A tyrosine on one of the target's helices stands out at this site, because the starting binder surrounds it with two helices and the loop between them. The target is a bacterial cyclic nucleotide-binding domain-containing protein, and the binder is a 65-residue minibinder. All structures and binding effects here are computed, and none is measured.

Target sequence: MDIAILKRIPLFEGLNSTQLAKVAGITVERVCRKGEKIFAEGDAGYEFFVIVEGRVRISKHVPGIGEEALAILEPGSYFGEMALVDDTPRSADAIAHTDCLLRVIKRDELDGLMFTDKDIAYTLLWTFVRTLAVRLRETNDKIKAFFAMAARF

Starting binder: NLDYDLDSMTILELLEFLEDFARDAYENRPESSKKDIKIIKYKLRAVIEKARNDPDYAPAPAYFV

Predicted structure:
């Protein structure tokens, strides 16, 4: 299985080629047509997804309004990453925005790999923690900037 | 520890504890135990849940699906 796309995924950036080959060995391909719902909000989250081709829309249904798009993910991006953490239900819908080619990793196989290879486990978890930290601090910085503007009176 | 302790801490306080623990475990990973993996996952879940429930941060982790 070609590991070139996995090398480009930020979550995997700390893995060497041998480790990436182990991850590639537990991936399968999935083809989705435009408009296909990959998973729904509230579904059990057993799968992690990497986008090889096409775009995926993350959205929520707002009663009375309809679909509210939260993000449109590009090739090289990933979603469903809560599979790294626990059995958290999906917090939004994932819908094929275009025709898509995905790489899919089942949580049980990822857990098995992390159990047998601690270096993969700590590398993936540390990268996830760093990504979360950047996102939350960026949000906090926007909040601080907003208050600084509001205090100009 | 106690659930009320987690409720009293800010998102950034929880995040700092998570970062320090995860960095130390990663940097010392030959000696780090598999129990530390479970602790990192638990702390991650706690931070993410707090962020999801905070109006200032919602929907901050739009990709945590």
């Amino acid at each position: 299985m070609d590991i070139a796309i996995l090398k480009r995924i930020p979550l995997f950036e700390g893995l060497n080629s041998t480790q990436l080959a182990k991850v590639a060995g537990i991936t399968v391909e999935r083809v989705c047509r435009k408009g296909e719902k990959i998973f729904a909000e509230g579904d059990a989250g057993y799968e992690f997804f990497v986008i090889v081709e096409g775009r995926v829309r993350i959205s929520k249904h707002v009663p009375g309004i309809g679909e509210e798009a939260l993000a449109i993910l590009e090739p090289g991006s990933y979603f469903g990453e809560m599979a790294l953490v626990d059995d958290t239900p999906r917090s939004a819908d994932a819908i094929a925005h275009t025709d898509c080619l995905l790489r899919v990793i089942k949580r049980d196989e990822l857990d098995g790999l992390m159990f047998t290879d601690k270096d993969i486990a700590y590398t993936l978890l540390w990268t996830f923690v760093r990504t979360l930290a950047v996102r939350l601090r960026e949000t906090n910085d926007k909040i601080k900037a907003f208050f600084a503007m509001a205090a100009r009176f | 520890n106690l659930d009320y302790d987690l409720d009293s801490m800010t998102i950034l306080e929880l995040l700092e504890f998570l970062e320090d623990f995860a960095r130390d475990a990663y940097e010392n990973r030959p000696e780090s135990s598999k129990k530390d993996i479970k602790i990192i996952k638990y702390k991650l879940r706690a931070v993410i849940e707090k962020a999801r429930n905070d109006p200032d941060y919602a929907p901050a982790p739009a990709y945590f699906v």

That tyrosine is the target's Tyr122. The binder's second and third helices cover a largely nonpolar surface running from there through Trp126, Val129 and Leu136, while its tail reaches Glu81 and Met82. Mutations are always in the binder, and residues numbered above 65 always belong to the target. Each variant is compared with the working design, the best so far.

The first variant has tyrosine in place of Leu12, threonine in place of Ile37 and asparagine in place of Phe64, and is predicted to be a much weaker binder. Tyr12 gains a hydrogen bond to Asn140, but Thr37 loses Ala121. In the tail, Asn64 gives up phenylalanine's packing on Glu81, Met82 and Leu132 and its backbone hydrogen bonds. A small polar side chain probably suits this greasy spot poorly.

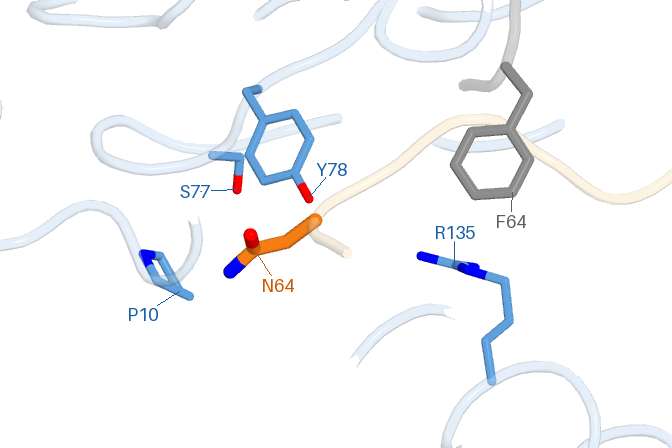
Asparagine in place of Phe64 near target Tyr78 and Arg135, with the old binder overlaid on the new pose, the old side chain gray, the new one orange and target residues blue. These views use one predicted model apiece and draw its polar contacts as dashes; the description keeps to bonds found in a majority of the models.

If the binder has proline in place of Ser33 and leucine in place of Asp56, it is expected to bind more strongly. At the start of the third helix, where proline fits naturally, Pro33 trades a backbone hydrogen bond to Tyr122 for packing on Lys118 and Tyr122. Loop residue 56 still meets Ile143, now with a plausibly better matched nonpolar side chain. Both mutations enter the working design.

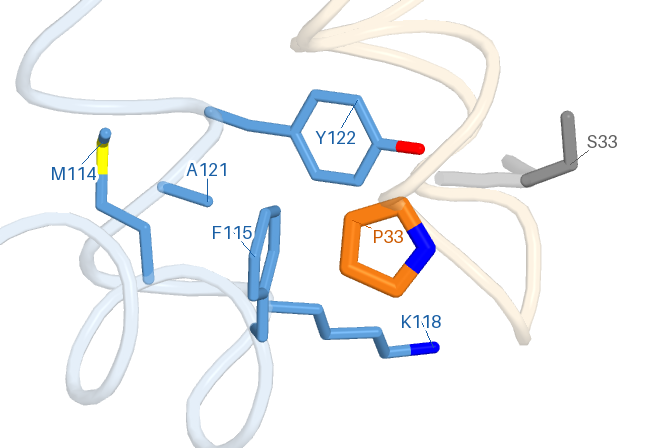
Proline in place of Ser33 near target Lys118 and Tyr122, with the old binder overlaid on the new pose.

With threonine in place of Tyr4, tyrosine in place of Ala25 and phenylalanine in place of Lys34, the modelled complex is far less stable. Previously Tyr4 lay against Ile143 and Phe147, Ala25 against Tyr122, and Lys34 against Phe115. The variant cannot be placed reliably on the target, so crowding at position 25 is only a guess.

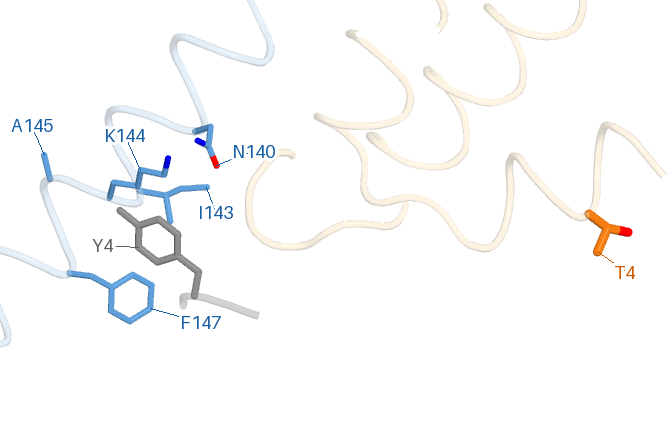
Threonine in place of Tyr4 near target Ile143 and Phe147, with the variant overlaid on the earlier pose.

Methionine in place of Leu15, with threonine in place of Leu56, is a predicted loss for binding. In the second helix, Leu15 touches Ala133, Leu136 and Arg137; methionine leaves Arg137 and reaches Val129 and Leu132. Thr56 offers Ile143 less nonpolar surface, and the binder's Tyr57 loses its hydrogen bond to Asn140. Either mutation could be responsible.

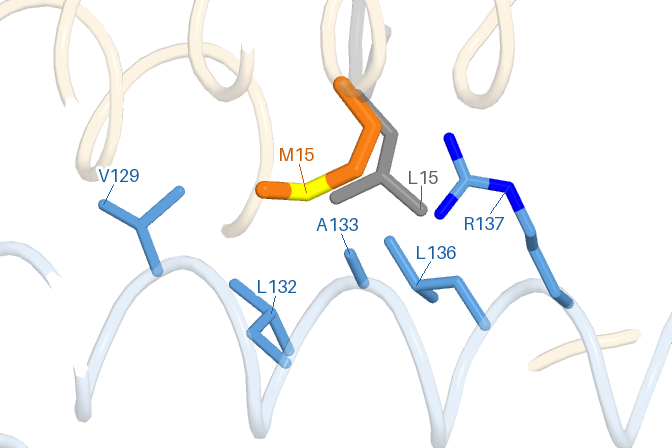
Methionine in place of Leu15, with target Val129, Leu132, Ala133, Leu136 and Arg137.

Relative to the working design, phenylalanine in place of Leu15, leucine in place of Tyr57 and glutamine in place of Ala60 make the computed interaction much weaker. Phe15 reaches Leu132 but loses Ala133 and Arg137. In the fourth helix, Leu57 keeps only Thr139, where tyrosine also covered Leu136, Asn140 and Ile143. Position 60 merely grazes Thr139 either way. The shrunken footprint at 57 is a likely contributor.

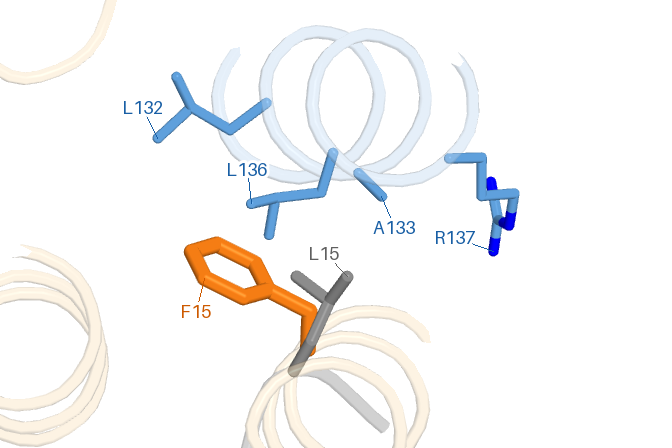
Phenylalanine in place of Leu15, with target Leu132, Ala133, Leu136 and Arg137.

For the variant with isoleucine in place of Leu15, isoleucine in place of Pro30 and methionine in place of Arg45, predicted binding strength shrinks sharply. Ile15 loses Arg137, Ile30 largely withdraws from Tyr122, and Met45 leaves Val85. Leucine's shape may suit position 15 particularly well, although its replacements always arrive with other mutations.

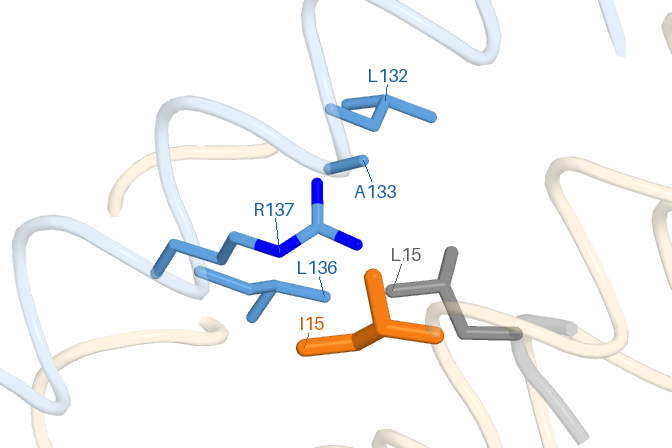
Isoleucine in place of Leu15, with target Ala133, Leu136 and Arg137.

Tyrosine in place of Ala22 and methionine in place of Phe64 give a much weaker binder in the prediction. Met64 keeps most of phenylalanine's partners, apart from Leu132. Ala22 sat against Trp126 and Val129, whereas tyrosine shifts from Val129 to Tyr122, and the binder's Arg23 and Tyr26 lose Trp126 and Thr123 respectively. The large ring probably disturbs the seating of the second helix.

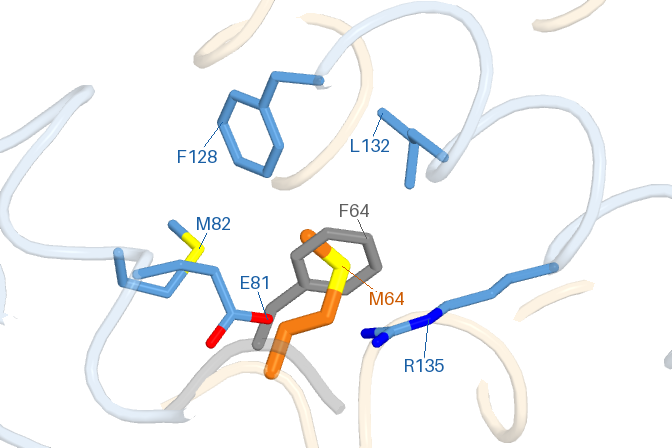
Methionine in place of Phe64, with target Glu81, Met82, Phe128 and Leu132.

If we put isoleucine in place of Arg23, lysine in place of Arg52 and phenylalanine in place of Tyr57, the binder is expected to bind less strongly. Position 23 still meets Trp126, and position 52 still only brushes Thr88. Phe57 lacks the hydroxyl that can bond to Asn140, and also loses Thr139 and Ile143. That looser fit may contribute, though nothing isolates it.

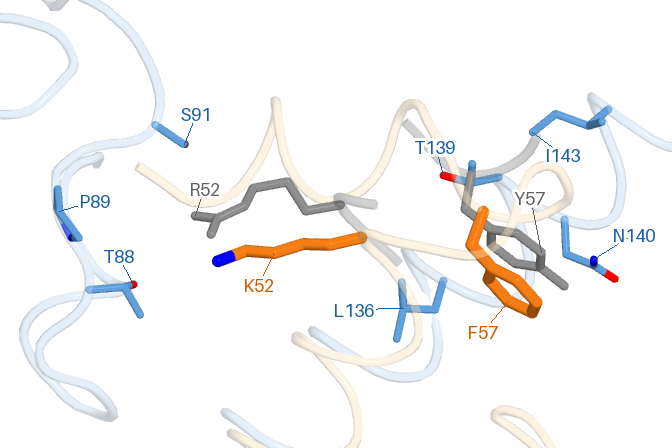
Phenylalanine in place of Tyr57 and lysine in place of Arg52, with target Thr88, Leu136, Thr139, Asn140 and Ile143.

With leucine in place of Glu16 and histidine in place of Glu19, the computed complex is much less stable. Glu19 lay on Val129 and Ala133 and formed a salt bridge with Arg137; histidine meets Trp126 instead. Leu16 has no lasting partner. Removing both negative charges near the target's arginine is a reasonable explanation.

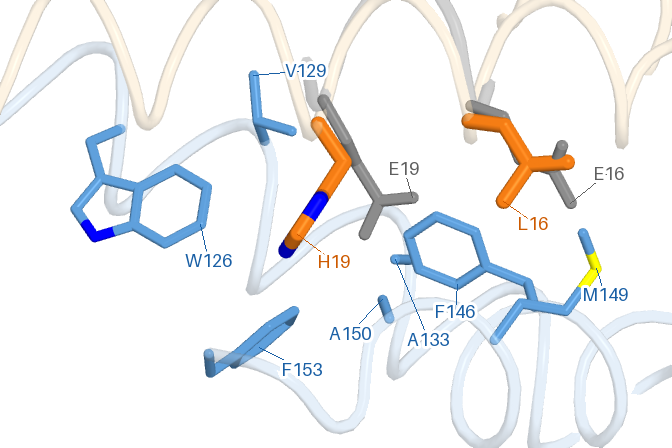
Histidine in place of Glu19 and leucine in place of Glu16, with target Trp126, Val129 and Ala133.

Phenylalanine in place of Tyr57, glycine in place of Tyr63 and isoleucine in place of Phe64 are together predicted to be roughly binding-neutral. This time Phe57 keeps all of tyrosine's packing, suggesting that coverage matters more than the lost hydrogen bond. Gly63 only skims Arg135, which Ile64 now contacts while retaining Glu81 and Met82 and losing Phe128, Leu132 and the bond to Ser91. The working design stays unchanged.

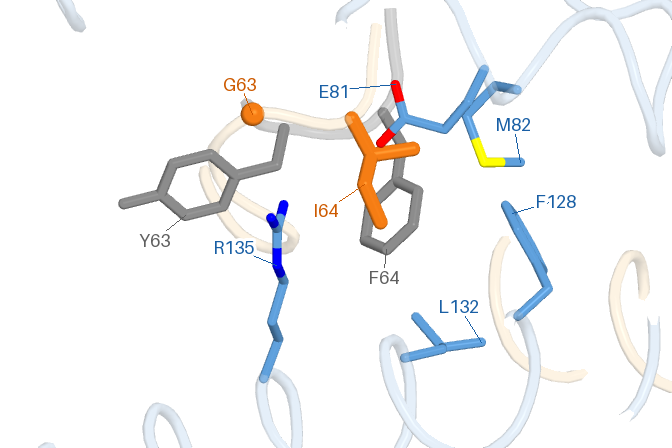
Isoleucine in place of Phe64 and glycine in place of Tyr63, with target Glu81, Met82 and Arg135.

Threonine in place of Glu31 and tryptophan in place of Arg52 make the modelled interaction weaker. Trp52 gains packing on Thr88 and Ser91, but loop residue 31 loses its salt bridge to Lys118, and the binder's Ile37 leaves Met114 and Phe115. The new contacts apparently fail to repay those losses.

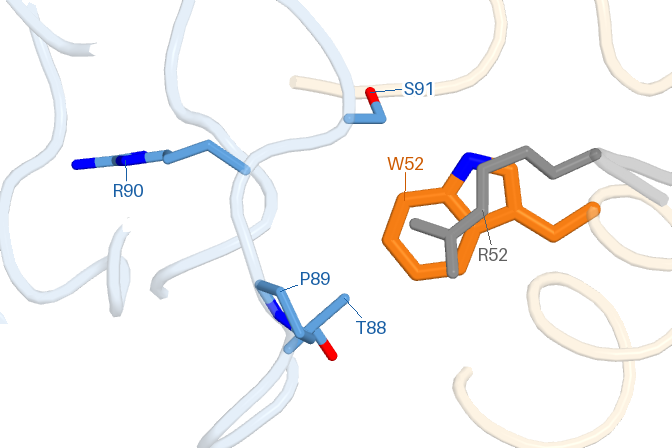
Tryptophan in place of Arg52, with target Thr88 and Ser91.

For the variant with glutamate in place of Tyr4, methionine in place of Leu44 and isoleucine in place of Phe64, predicted binding strength roughly persists. Glu4 abandons Ile143 and Phe147, so the first helix's tyrosine seems dispensable. Met44 preserves leucine's contacts with Val85, Phe128 and Val129, and Ile64 holds Glu81, Met82 and Ser91. None is carried forward.

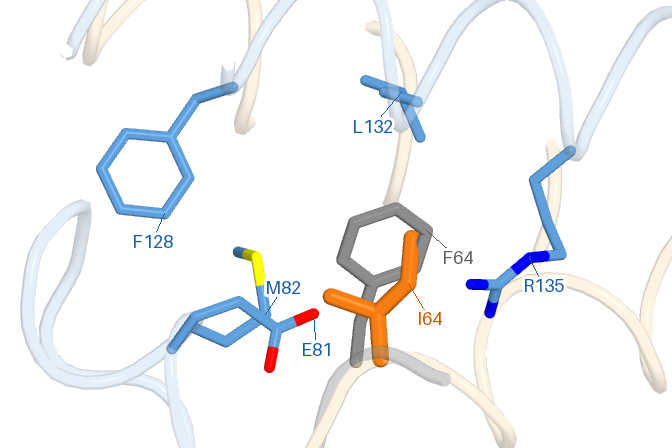
Isoleucine in place of Phe64, with target Glu81, Met82, Phe128 and Leu132.

As a variant of the working design, methionine in place of Leu12, histidine in place of Lys34 and isoleucine in place of Phe64 yield a predicted stronger binder. Flexible Met12 extends from Asn140 to Leu136 and Arg137. His34 keeps Phe115 and adds Lys118, perhaps helped by removing a positive charge beside that lysine. Ile64 loses only Leu132, and the binder's Arg45 gains a salt bridge to Asp86. Since Ile64 also appears in neutral variants, positions 12 and 34 are the likelier contributors. All three mutations join the working design.

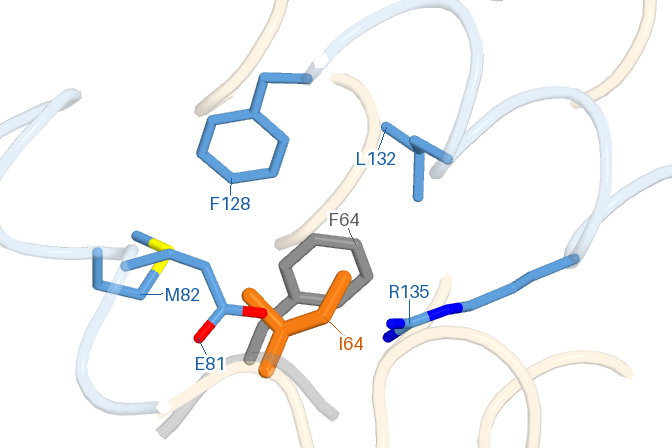
Isoleucine in place of Phe64, with target Glu81, Met82, Phe128, Leu132 and Arg135.

If the binder has alanine in place of Ser32, serine in place of Pro33 and lysine in place of Ile37, it is expected to bind about as strongly. Ala32 and Ser33 make backbone hydrogen bonds to Lys118 and Tyr122 respectively, possibly offsetting proline's lost packing. Lys37 loses Lys118 and Ala121 but meets Tyr122 and keeps Leu125, presumably through its long carbon chain. These mutations are not kept.

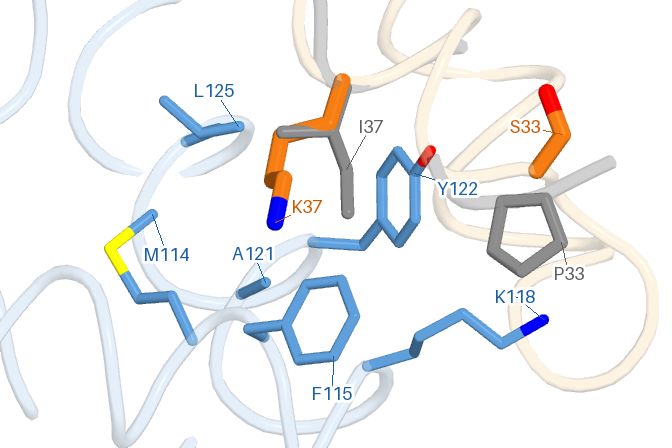
Lysine in place of Ile37 and serine in place of Pro33, with target Lys118, Ala121, Tyr122 and Leu125.

With threonine in place of Ile11, phenylalanine in place of Tyr26 and leucine in place of Arg52, the predicted complex is less stable. Phe26 retains Tyr122, Thr123 and Trp126. Thr11 still touches Leu136, though with a more polar side chain, and Leu52 loses the hydrogen bond that arginine makes to Ser91 in the working design. Either of those last two changes could explain the decline.

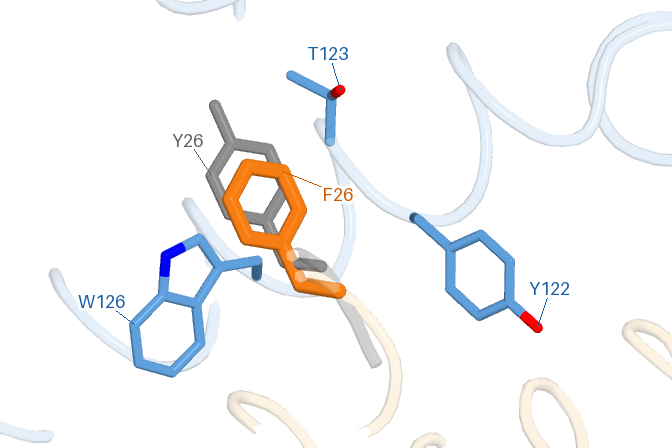
Phenylalanine in place of Tyr26, with target Tyr122, Thr123 and Trp126.

Serine in place of Pro33, with phenylalanine in place of Tyr63, is computed to be about binding-neutral. Phe63 keeps the target's Ile58, Ala71 and Arg135, so the hydroxyl seems unnecessary. Ser33 again swaps packing for a backbone hydrogen bond to Tyr122. This tolerance hints that Leu56 mattered more than Pro33 in their joint gain. Neither mutation is adopted.

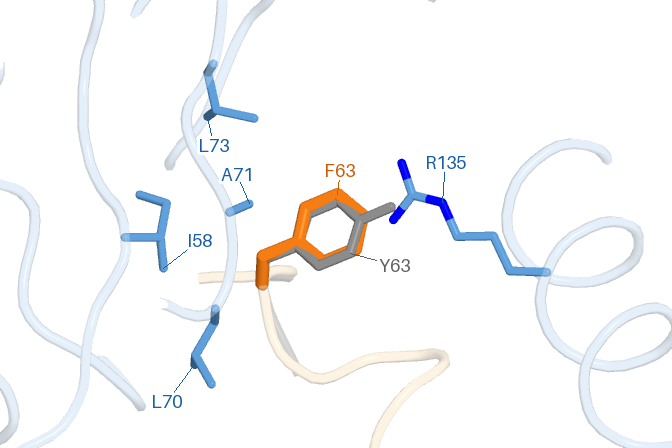
Phenylalanine in place of Tyr63, with target Ile58, Ala71 and Arg135.

The best design overall carries Met12, Pro33, His34, Leu56 and Ile64. It is predicted to bind far better than the start, with a confidently modelled interface.

Final binder: NLDYDLDSMTIMELLEFLEDFARDAYENRPESPHKDIKIIKYKLRAVIEKARNDPLYAPAPAYIV

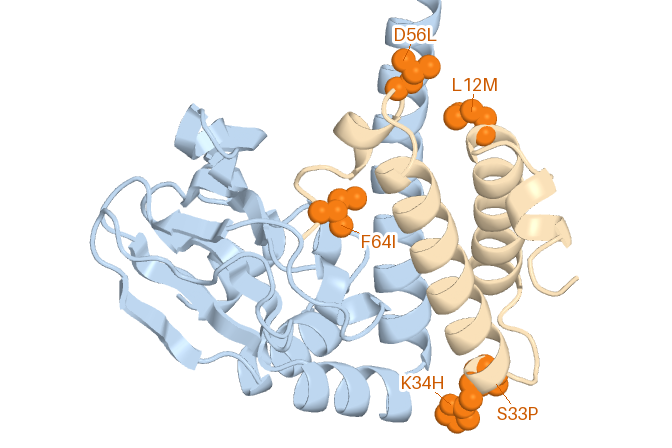
The final complex, with the target pale blue, the binder pale orange and side chains that differ from the start as orange spheres.

The predictions favor close nonpolar coverage of the target's helices, though grouped mutations make each assignment an inference. In the binder's second helix, they favor methionine at 12 and leucine at 15 over Leu136, a small residue at 22 against Trp126 and Val129, and an aromatic ring at 26 beside Tyr122. They also favor histidine at 34 by Phe115, a long nonpolar side chain at 44, leucine at 56 on Ile143, an aromatic ring at 57, and isoleucine or phenylalanine at 64 against Met82.

Around this core, the predictions favor keeping the binder's Glu19 opposite Arg137, Glu31 near Lys118 and Arg52 near Ser91, while positions 33 and 63 allow some choice. They argue against bulky rings at 22 and probably 25, a small polar residue at 64, reduced coverage at 57, and stripping the acidic residues that face the target's Arg137.